The nanobody covered a mostly helical surface of an amino acid adenylation domain protein from Gammaproteobacteria. There, a patch of isoleucine and methionine side chains lay beside a polar helix end and the loop leaving it.

Target sequence: MSNDKAILPSEIEKNIISIWRTVLNNPKVSIQENFFDAGGNSLLMSKVYREIKNKMESPISIVDLFQYPTVQMLSKRISEIHAGKSSSKK

Starting nanobody: QVQLVESGGGLVQAGGSLRLSCAASRRDDSIFARAWFRQAPGKEREFVAKIGLVFGRTTYGDSVKGRFTISRDKGKNTVYLQMDSLKPEDTAVYYCAAGDRATPITRPSDYDYWGQGTQVTVSS

Predicted complex (target, then binder):
């Protein structure tokens, strides 16, 4: 089975930053800013989580959002999940 | 505002193939899915195929599964519908659509942007 269909983290970043900017009502958020430093809180993170699951068909967990609190880090995590690298969950 | 333009429709003999294109006027990062629907005279718009724009997951209507393939070209903001083994019952106006979620959504009301359609006619 081939992994050549993996999506680069940089391609995912564009979608995640759009969700963050909308949820935070802040068009200036960068991919390197920590969610909580950019005005986020746990309620807004729950909203981001639901948006990612519904808009992107991504099977992330709410824990992933806390562990990877920048757009850049979260996008890399999501890319790994969809490429099948989450086998470490065993 | 995104504008969608279909092309590639035409007249084709049964058993033939046709490829439709749907170009978007610009990239819009709030759009997460593109889809094809079709409408024959006197019928409701019927779901044909959907592609999620992040991971490329596809969903097909039962009547076209195995014969039609949806795909995309991210660089051109363009989605394609490859239609093989065409039947007279595939005759319809084909519409492309775009929406803000990739969860398998097959109803026309789930999509925010629509093209004006391209006619496909399959003769026996």
């Amino acid at each position: 089975m081939s992994n050549d269909k993996a999506i680069l983290p940089s391609e995912i970043e564009k979608n995640i930053i759009s969700i963050w900017r909308t949820v935070l009502n802040n068009p200036k958020v960068s991919i390197q800013e920590n969610f909580f430093d950019a005005g986020g809180n746990s309620l807004l993170m729950s909203k981001v989580y639901r948006e990612i699951k519904n808009k992107m068909e991504s099977p992330i967990s709410i824990v992933d959002l806390f562990q990877y609190p920048t757009v850049q880090m979260l996008s890399k995590r999501i890319s790994e999940i969809h490429a099948g690298k989450s086998s470490s969950k065993k | 505002q995104v504008q969608l333009v279909e092309s590639g429709g035409g007249l084709v003999q049964a058993g033939g193939s046709l490829r439709l294109s749907c170009a978007a006027s610009r990239r819009d990062d709030s759009i997460f899915a593109r889809a094809w629907f079709r409408q024959a005279p006197g019928k409701e718009r019927e779901f044909v195929a959907k592609i999620g724009l992040v991971f490329g997951r596809t969903t097909y209507g039962d009547s076209v599964k195995g014969r039609f393939t949806i795909s995309r070209d991210k660089g051109k903001n363009t989605v394609y519908l490859q239609m093989d083994s065409l039947k007279p019952e595939d005759t319809a106006v084909y519409y492309c659509a775009a929406g803000d979620r990739a969860t398998p959504i097959t109803r026309p009301s789930d999509y925010d942007y629509w093209g004006q359609g391209t006619q496909v006619t399959v003769s026996s």

Numbering is sequential along each chain, with no antibody scheme applied. Every structure and outcome here was computed, and none was measured in a lab.

At the start, binder Phe32 in CDR1 rested against target Asn15, Lys55 and Met56. In CDR2, Phe55 lay among target Ile7, Ile12, Met56, Ser58, Ile78 and His82, while binder Lys50 formed a salt bridge with target Glu57. CDR3 hydrogen-bonded to target Asn54 and Lys55 at the helix end. Each step was made on the best design so far, called the template.

## Step 1: Phe32 and Ala102

Introducing Phe32→Val and Ala102→Lys gave far looser predicted binding, with no reliable placement on the target. Valine probably could not span the surface that the Phe32 ring had covered. Binder Ala102 had shared a backbone hydrogen bond with target Lys55, and a long, positive side chain may have fitted poorly there despite nearby target Glu57.

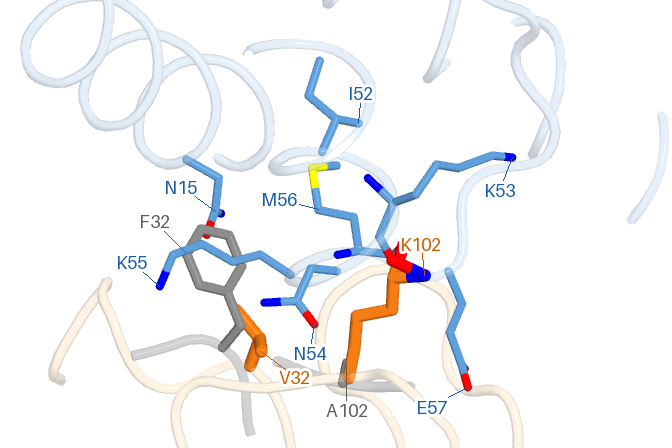
Phe32→Val and Ala102→Lys near target Asn15, Lys55, Met56 and Glu57, with old side chains gray, new ones orange and target residues blue. Only one of the repeated predictions is pictured each time, with dashes for its possible hydrogen bonds; a bond that most other predictions lack is treated as absent in the text.

## Step 2: Phe32 and Phe55

Computed against the template, Phe32→Glu with Phe55→Tyr was strongly negative for binding. No dependable complex emerged. Both original rings had touched target Met56, so adding a charge or a hydroxyl near that greasy side chain was plausibly costly.

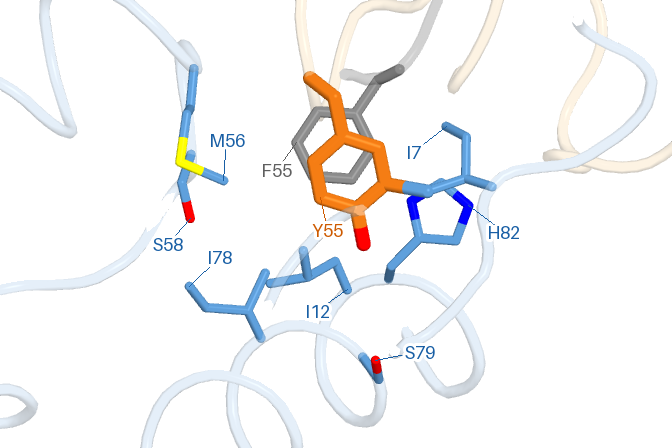
Phe55→Tyr among target Ile7, Ile12, Met56, Ile78 and His82.

## Step 3: Arg57 and Thr103

With Arg57→Ile and Thr103→Arg, the interaction was predicted to be favoured. Binder Ile57 lay against target Glu57, as the arginine had. Binder Arg103 kept the main-chain bond to target Asn54, reached Glu57 and hydrogen-bonded to the backbone of target Lys53, despite their like charges. That longer reach may have helped, though neither substitution was tested alone. Both entered the template.

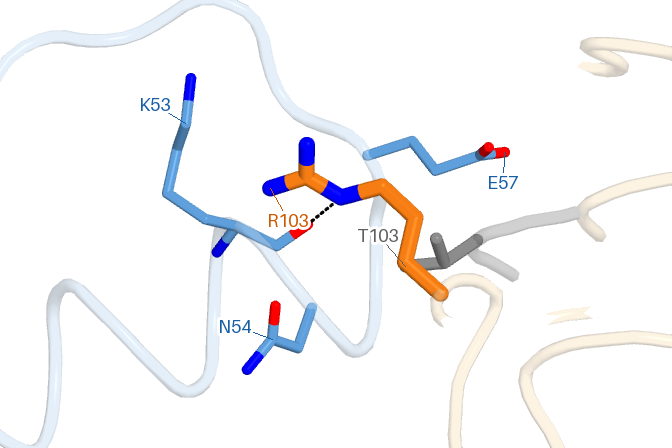
Thr103→Arg beside target Lys53, Asn54 and Glu57.

## Step 4: Phe32 and Val54

Predicted affinity after Phe32→Asp and Val54→Tyr stood far below the template's, and the binding mode became uncertain. Both original residues had leaned on target Met56. Aspartate is expensive to strip of water, and tyrosine may have been too large for the valine's space.

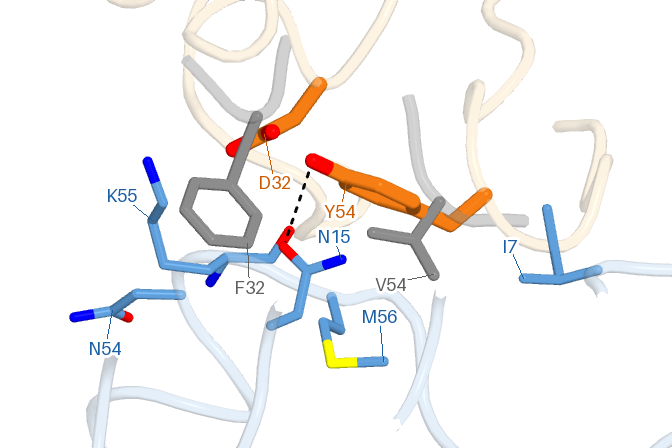
Phe32→Asp and Val54→Tyr near target Asn15, Lys55 and Met56.

## Step 5: Arg101 and Arg103

Introducing Arg101→Ser and Arg103→Gly loosened modelled binding greatly, leaving no credible arrangement. Binder Arg101 had rested on target Lys55, and Arg103 had bonded to the helix end. Removing both side chains probably cost contact area, while glycine may also have made CDR3 floppier.

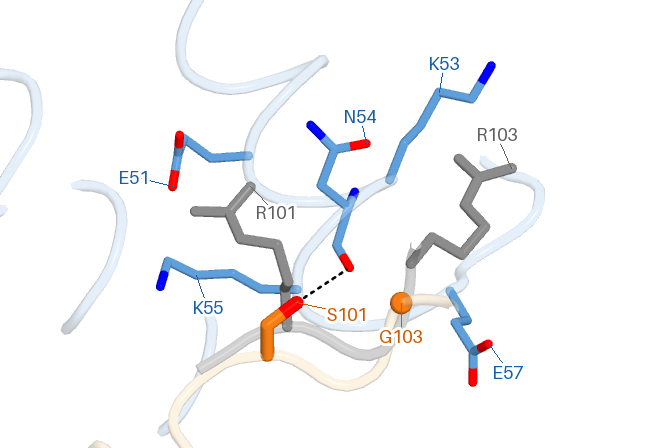
Arg101→Ser and Arg103→Gly near target Lys53, Asn54 and Lys55.

## Step 6: Arg101 and Asp110

Against the template, Arg101→Thr with Asp110→Gly was computed as strongly negative for binding. The nanobody had no clear position, even though a like-charge pairing with target Lys55 was gone. Binder Asp110 had made no lasting target contact, so any effect there was presumably on loop shape.

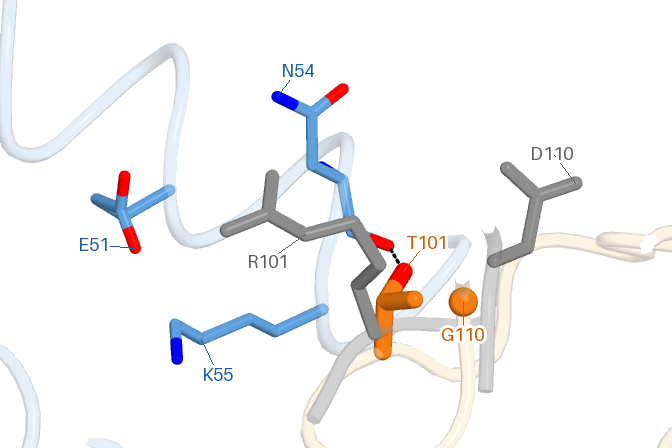
Arg101→Thr and Asp110→Gly with target Glu51, Asn54 and Lys55.

## Step 7: Arg101 and Arg103

With Arg101→Ser and Arg103→Thr, the predicted interaction was disfavoured. Ser101 hydrogen-bonded to the backbone of target Asn54, but Thr103 only grazed that residue. This variant differed from step 5 only at position 103 and lost less, suggesting that threonine supported the loop better than glycine.

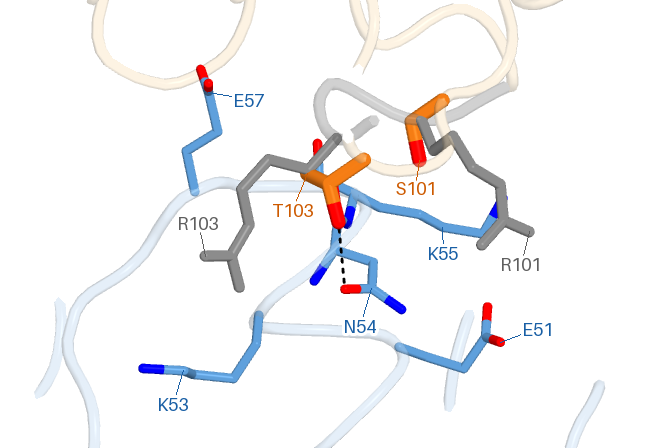
Arg101→Ser and Arg103→Thr near target Lys53, Asn54 and Lys55.

## Step 8: Asp29 and Phe32

Expected affinity after Asp29→Ser and Phe32→Tyr stood about level with the template's. Tyr32 stayed against target Lys55 and Met56 and hydrogen-bonded to Asn15, while binder position 29 had no stable contact either way. Elsewhere, binder Asp100 lost its salt bridge to target Lys55 and Arg103 its bond to target Lys53, perhaps offsetting the new bond. The template was kept.

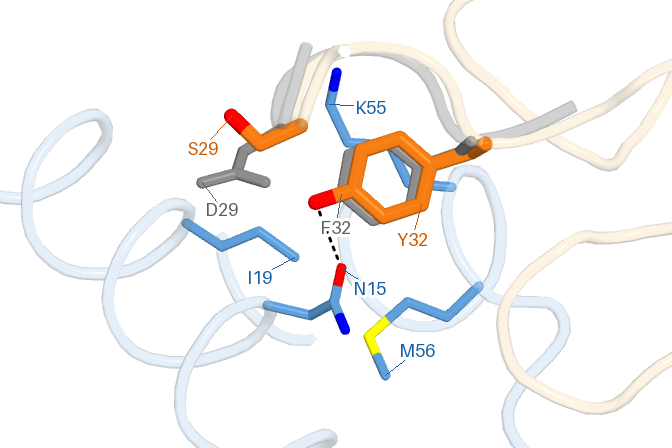
Asp29→Ser and Phe32→Tyr with target Asn15, Ile19, Lys55 and Met56.

## Step 9: Pro104 and Ile105

Introducing Pro104→Arg and Ile105→Val gave tighter predicted binding. Neither CDR3 position touched the target consistently, before or after. Neighbouring Arg103 gained a hydrogen bond to target Asn54 but let go of the Lys53 backbone and Glu57, and binder Asp100 lost its salt bridge. These contacts did not readily explain the gain. Both substitutions were carried forward.

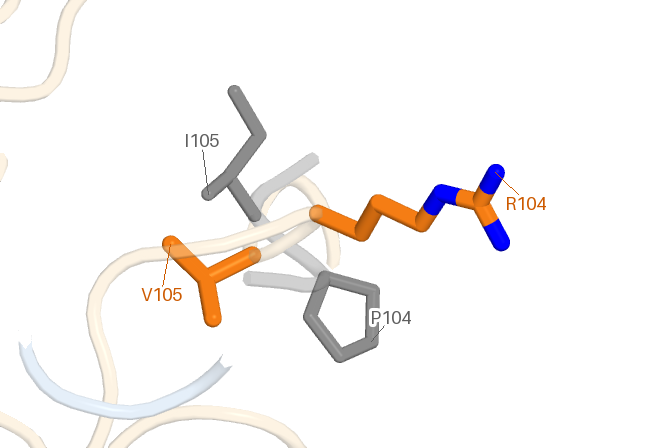
Pro104→Arg and Ile105→Val, with no target residue near enough to draw.

## Step 10: Gly52 and Phe55

The computed outcome of Gly52→Tyr with Phe55→Leu was strongly negative for binding, with no trustworthy complex. Binder Gly52 had just brushed target Glu57 and may have had no room for a ring. Leucine remained hydrophobic but lacked the broad, flat face that Phe55 had offered the patch around target Met56.

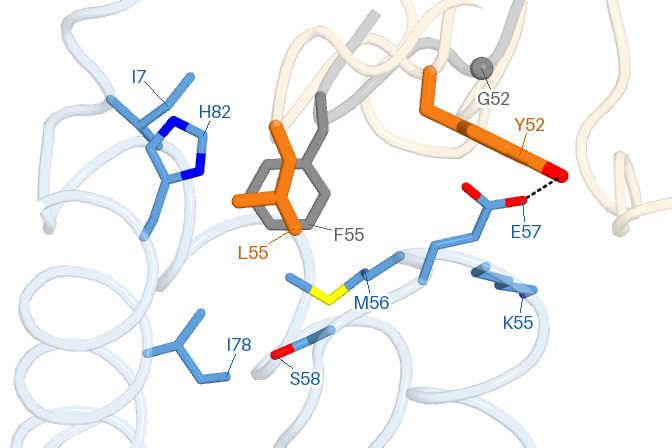
Gly52→Tyr and Phe55→Leu near target Met56, Glu57, Ile78 and His82.

## Step 11: Arg27 and Phe32

With Arg27→Phe and Phe32→Trp, the modelled interaction was favoured. Trp32 kept the contacts with target Asn15, Lys55 and Met56 and extended to Ile19. Binder position 27 made no persistent contact in either form, so extra hydrophobic coverage by the larger ring was the likelier, though unproven, cause. Both joined the template.

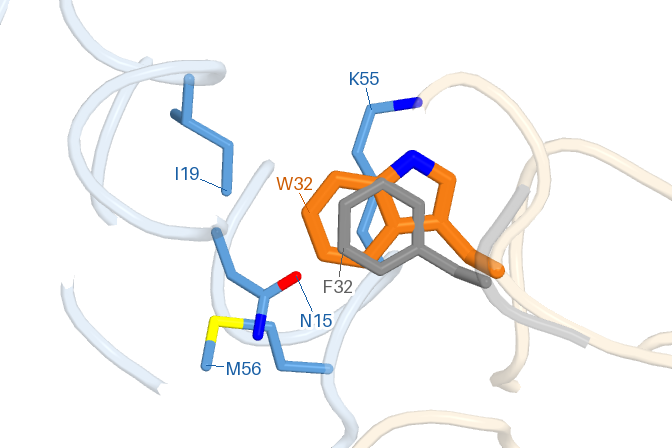
Phe32→Trp against target Asn15, Ile19, Lys55 and Met56.

## Step 12: Asp100 and Arg101

Predicted affinity after Asp100→Tyr and Arg101→Leu fell below the template's. Asp100 had made a backbone hydrogen bond to target Lys55, which Tyr100 merely skimmed. Leu101 settled on target Lys55, whereas the template's Arg101 lay on Asn54. The lost bond may have loosened CDR3's hold on this polar edge.

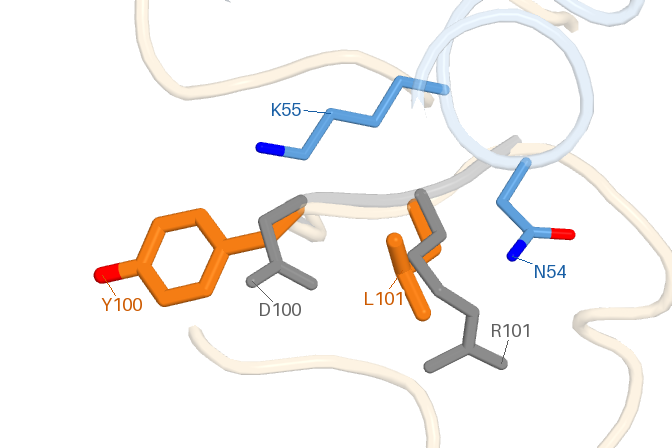
Asp100→Tyr and Arg101→Leu beside target Asn54 and Lys55.

## Step 13: Gly52 and Phe55

Introducing Gly52→Pro and Phe55→Ser made expected binding far looser, and the nanobody could not be placed reliably. Serine was probably too small and polar to cover the target isoleucines under Phe55, and proline may have distorted the CDR2 backbone.

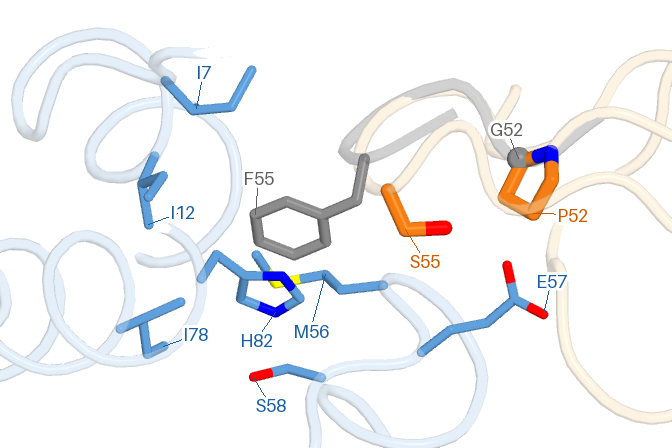
Gly52→Pro and Phe55→Ser, laid onto the template's pose, near target Met56, Glu57 and Ile78.

## Step 14: Phe55 and Asp100

Computed against the template, Phe55→Lys with Asp100→Glu was strongly negative for binding. No convincing binding mode remained. Lysine would have brought a charge onto the hydrophobic patch, a harsher change than lengthening the acid beside target Lys55, though either could have contributed.

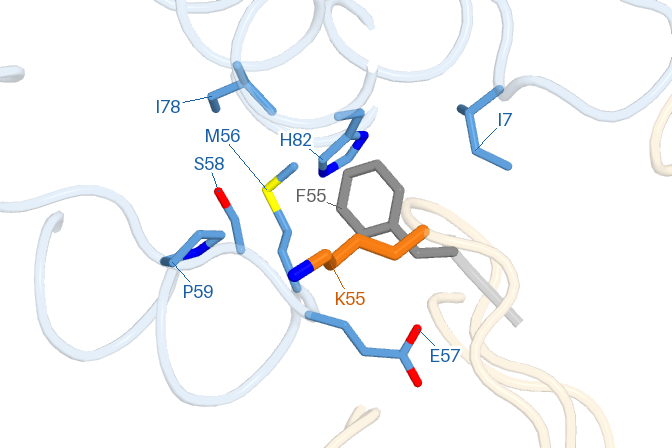
Phe55→Lys near target Ile7, Met56, Ile78 and His82.

## Step 15: Val54 and Ala102

With Val54→Ile and Ala102→Leu, the interaction was predicted to be heavily disfavoured. Ile54 kept target Met56 and added Asn15. Leu102, like the template's alanine, bonded to the target Asn54 backbone and touched Glu57. However, binder Lys50 lost its salt bridge to target Glu57 and Phe55 left target Ser58, while binder Lys74 paired with target Glu11. The added bulk may have nudged the nanobody out of its seat.

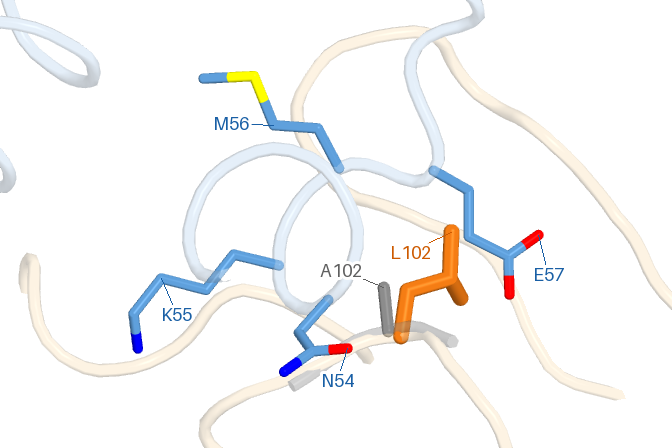
Ala102→Leu beside target Asn54, Lys55, Met56 and Glu57.

## Step 16: Val54 and Arg103

Modelled affinity after Val54→Gln and Arg103→Gln stood far below the template's, with no well-defined complex. Glutamine put a polar amide where Val54 had met target Met56. At binder position 103, it may not have reproduced arginine's mix of packing and hydrogen bonding with target Asn54.

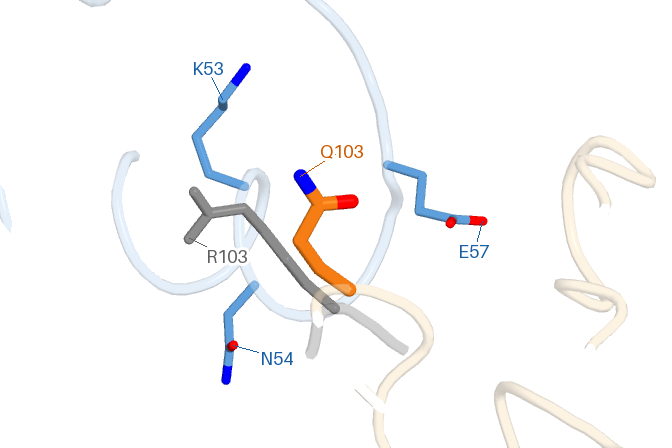
Arg103→Gln near target Lys53, Asn54 and Glu57.

## Step 17: Trp32 and Ala102

Introducing Trp32→Phe and Ala102→Ser gave looser predicted binding. The smaller ring no longer reached target Ile19, while Ser102 added hydrogen bonds to target Glu57 and the Lys55 backbone. Such bonds often just replace bonds to water, so they may not have repaid the lost hydrophobic contact.

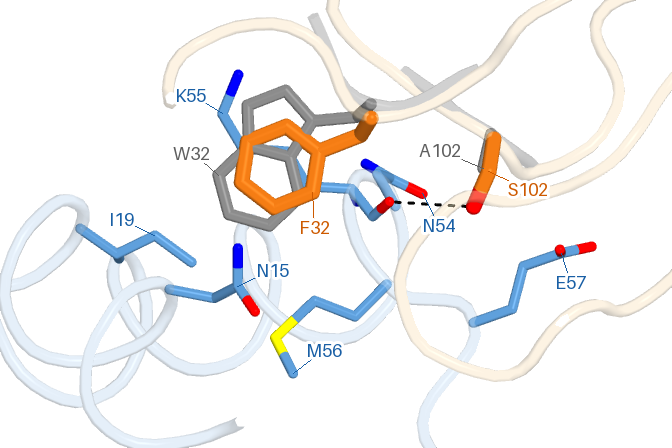
Trp32→Phe and Ala102→Ser near target Ile19, Lys55, Met56 and Glu57.

## Step 18: Phe55 and Ile57

The computed effect of Phe55→His with Ile57→Asn was strongly negative for binding, and the interface was left unresolved. Histidine kept a ring, but one probably too polar for the target's isoleucines. Asparagine also replaced a nonpolar side chain that had lain along target Glu57.

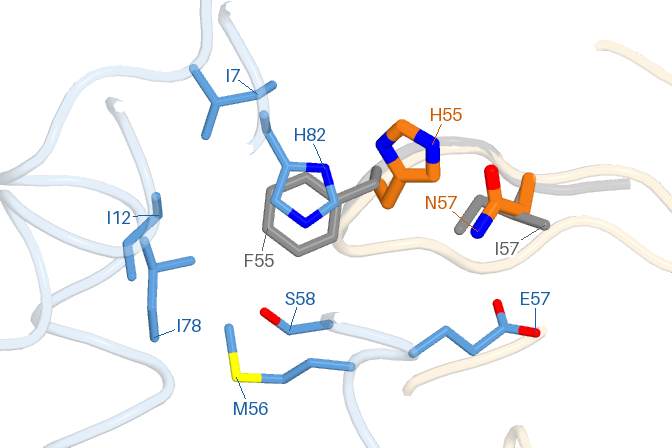
Phe55→His and Ile57→Asn, laid onto the template's pose, near target Met56, Glu57 and His82.

## Step 19: Gly52 and Phe55

With Gly52→Thr and Phe55→Glu, the predicted interaction was heavily disfavoured, and no secure placement was found. A carboxylate would have been poorly solvated among target Ile7, Ile12 and Ile78, and branched threonine may have crowded CDR2 near target Glu57.

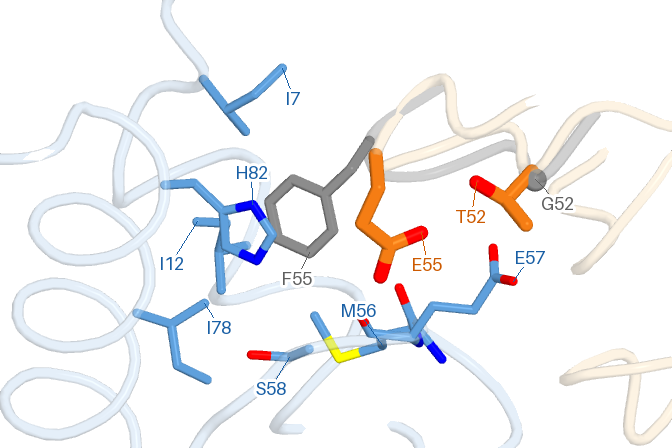
Gly52→Thr and Phe55→Glu, laid onto the template's pose, near target Ile7, Ile12, Glu57 and Ile78.

## What the predictions favoured

The best design came from step 11 and carried Arg27→Phe, Phe32→Trp, Arg57→Ile, Thr103→Arg, Pro104→Arg and Ile105→Val. Its predicted binding was far better than the starting design's, with moderate confidence in the modelled interface.

Final nanobody: QVQLVESGGGLVQAGGSLRLSCAASRFDDSIWARAWFRQAPGKEREFVAKIGLVFGITTYGDSVKGRFTISRDKGKNTVYLQMDSLKPEDTAVYYCAAGDRARRVTRPSDYDYWGQGTQVTVSS

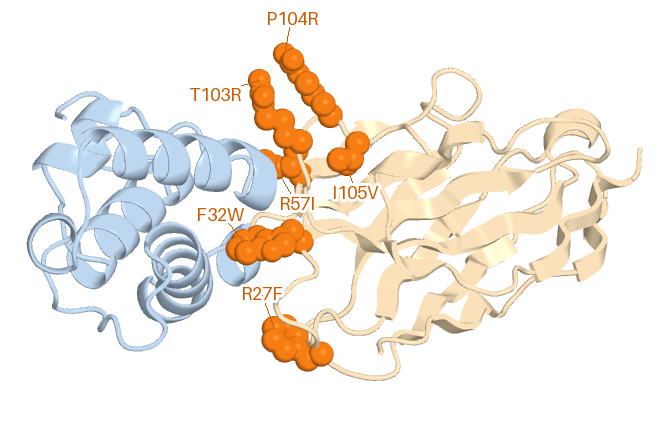
The whole final complex, with the target pale blue, the binder pale orange and side chains that differ from the start as orange spheres.

The predictions favoured aromatic rings around target Met56. Binder position 32 did best as tryptophan, which reached target Ile19, with phenylalanine and tyrosine also accommodated. Position 55 did best as phenylalanine: every replacement fared far worse, although each came with a second substitution. Around these rings, the preferred binder kept compact Gly52, Val54 and Ala102, with Lys50 and Ile57 meeting target Glu57.

At the target's helix end, the predictions favoured CDR3 backbone hydrogen bonds to Asn54 and Lys55, with binder Asp100 and long arginine side chains at 101 and 103. Within the limits of paired substitutions, they argued against small or charged residues at the aromatic positions, extra bulk at binder positions 52, 54 and 102, and shortening Arg101 or Arg103.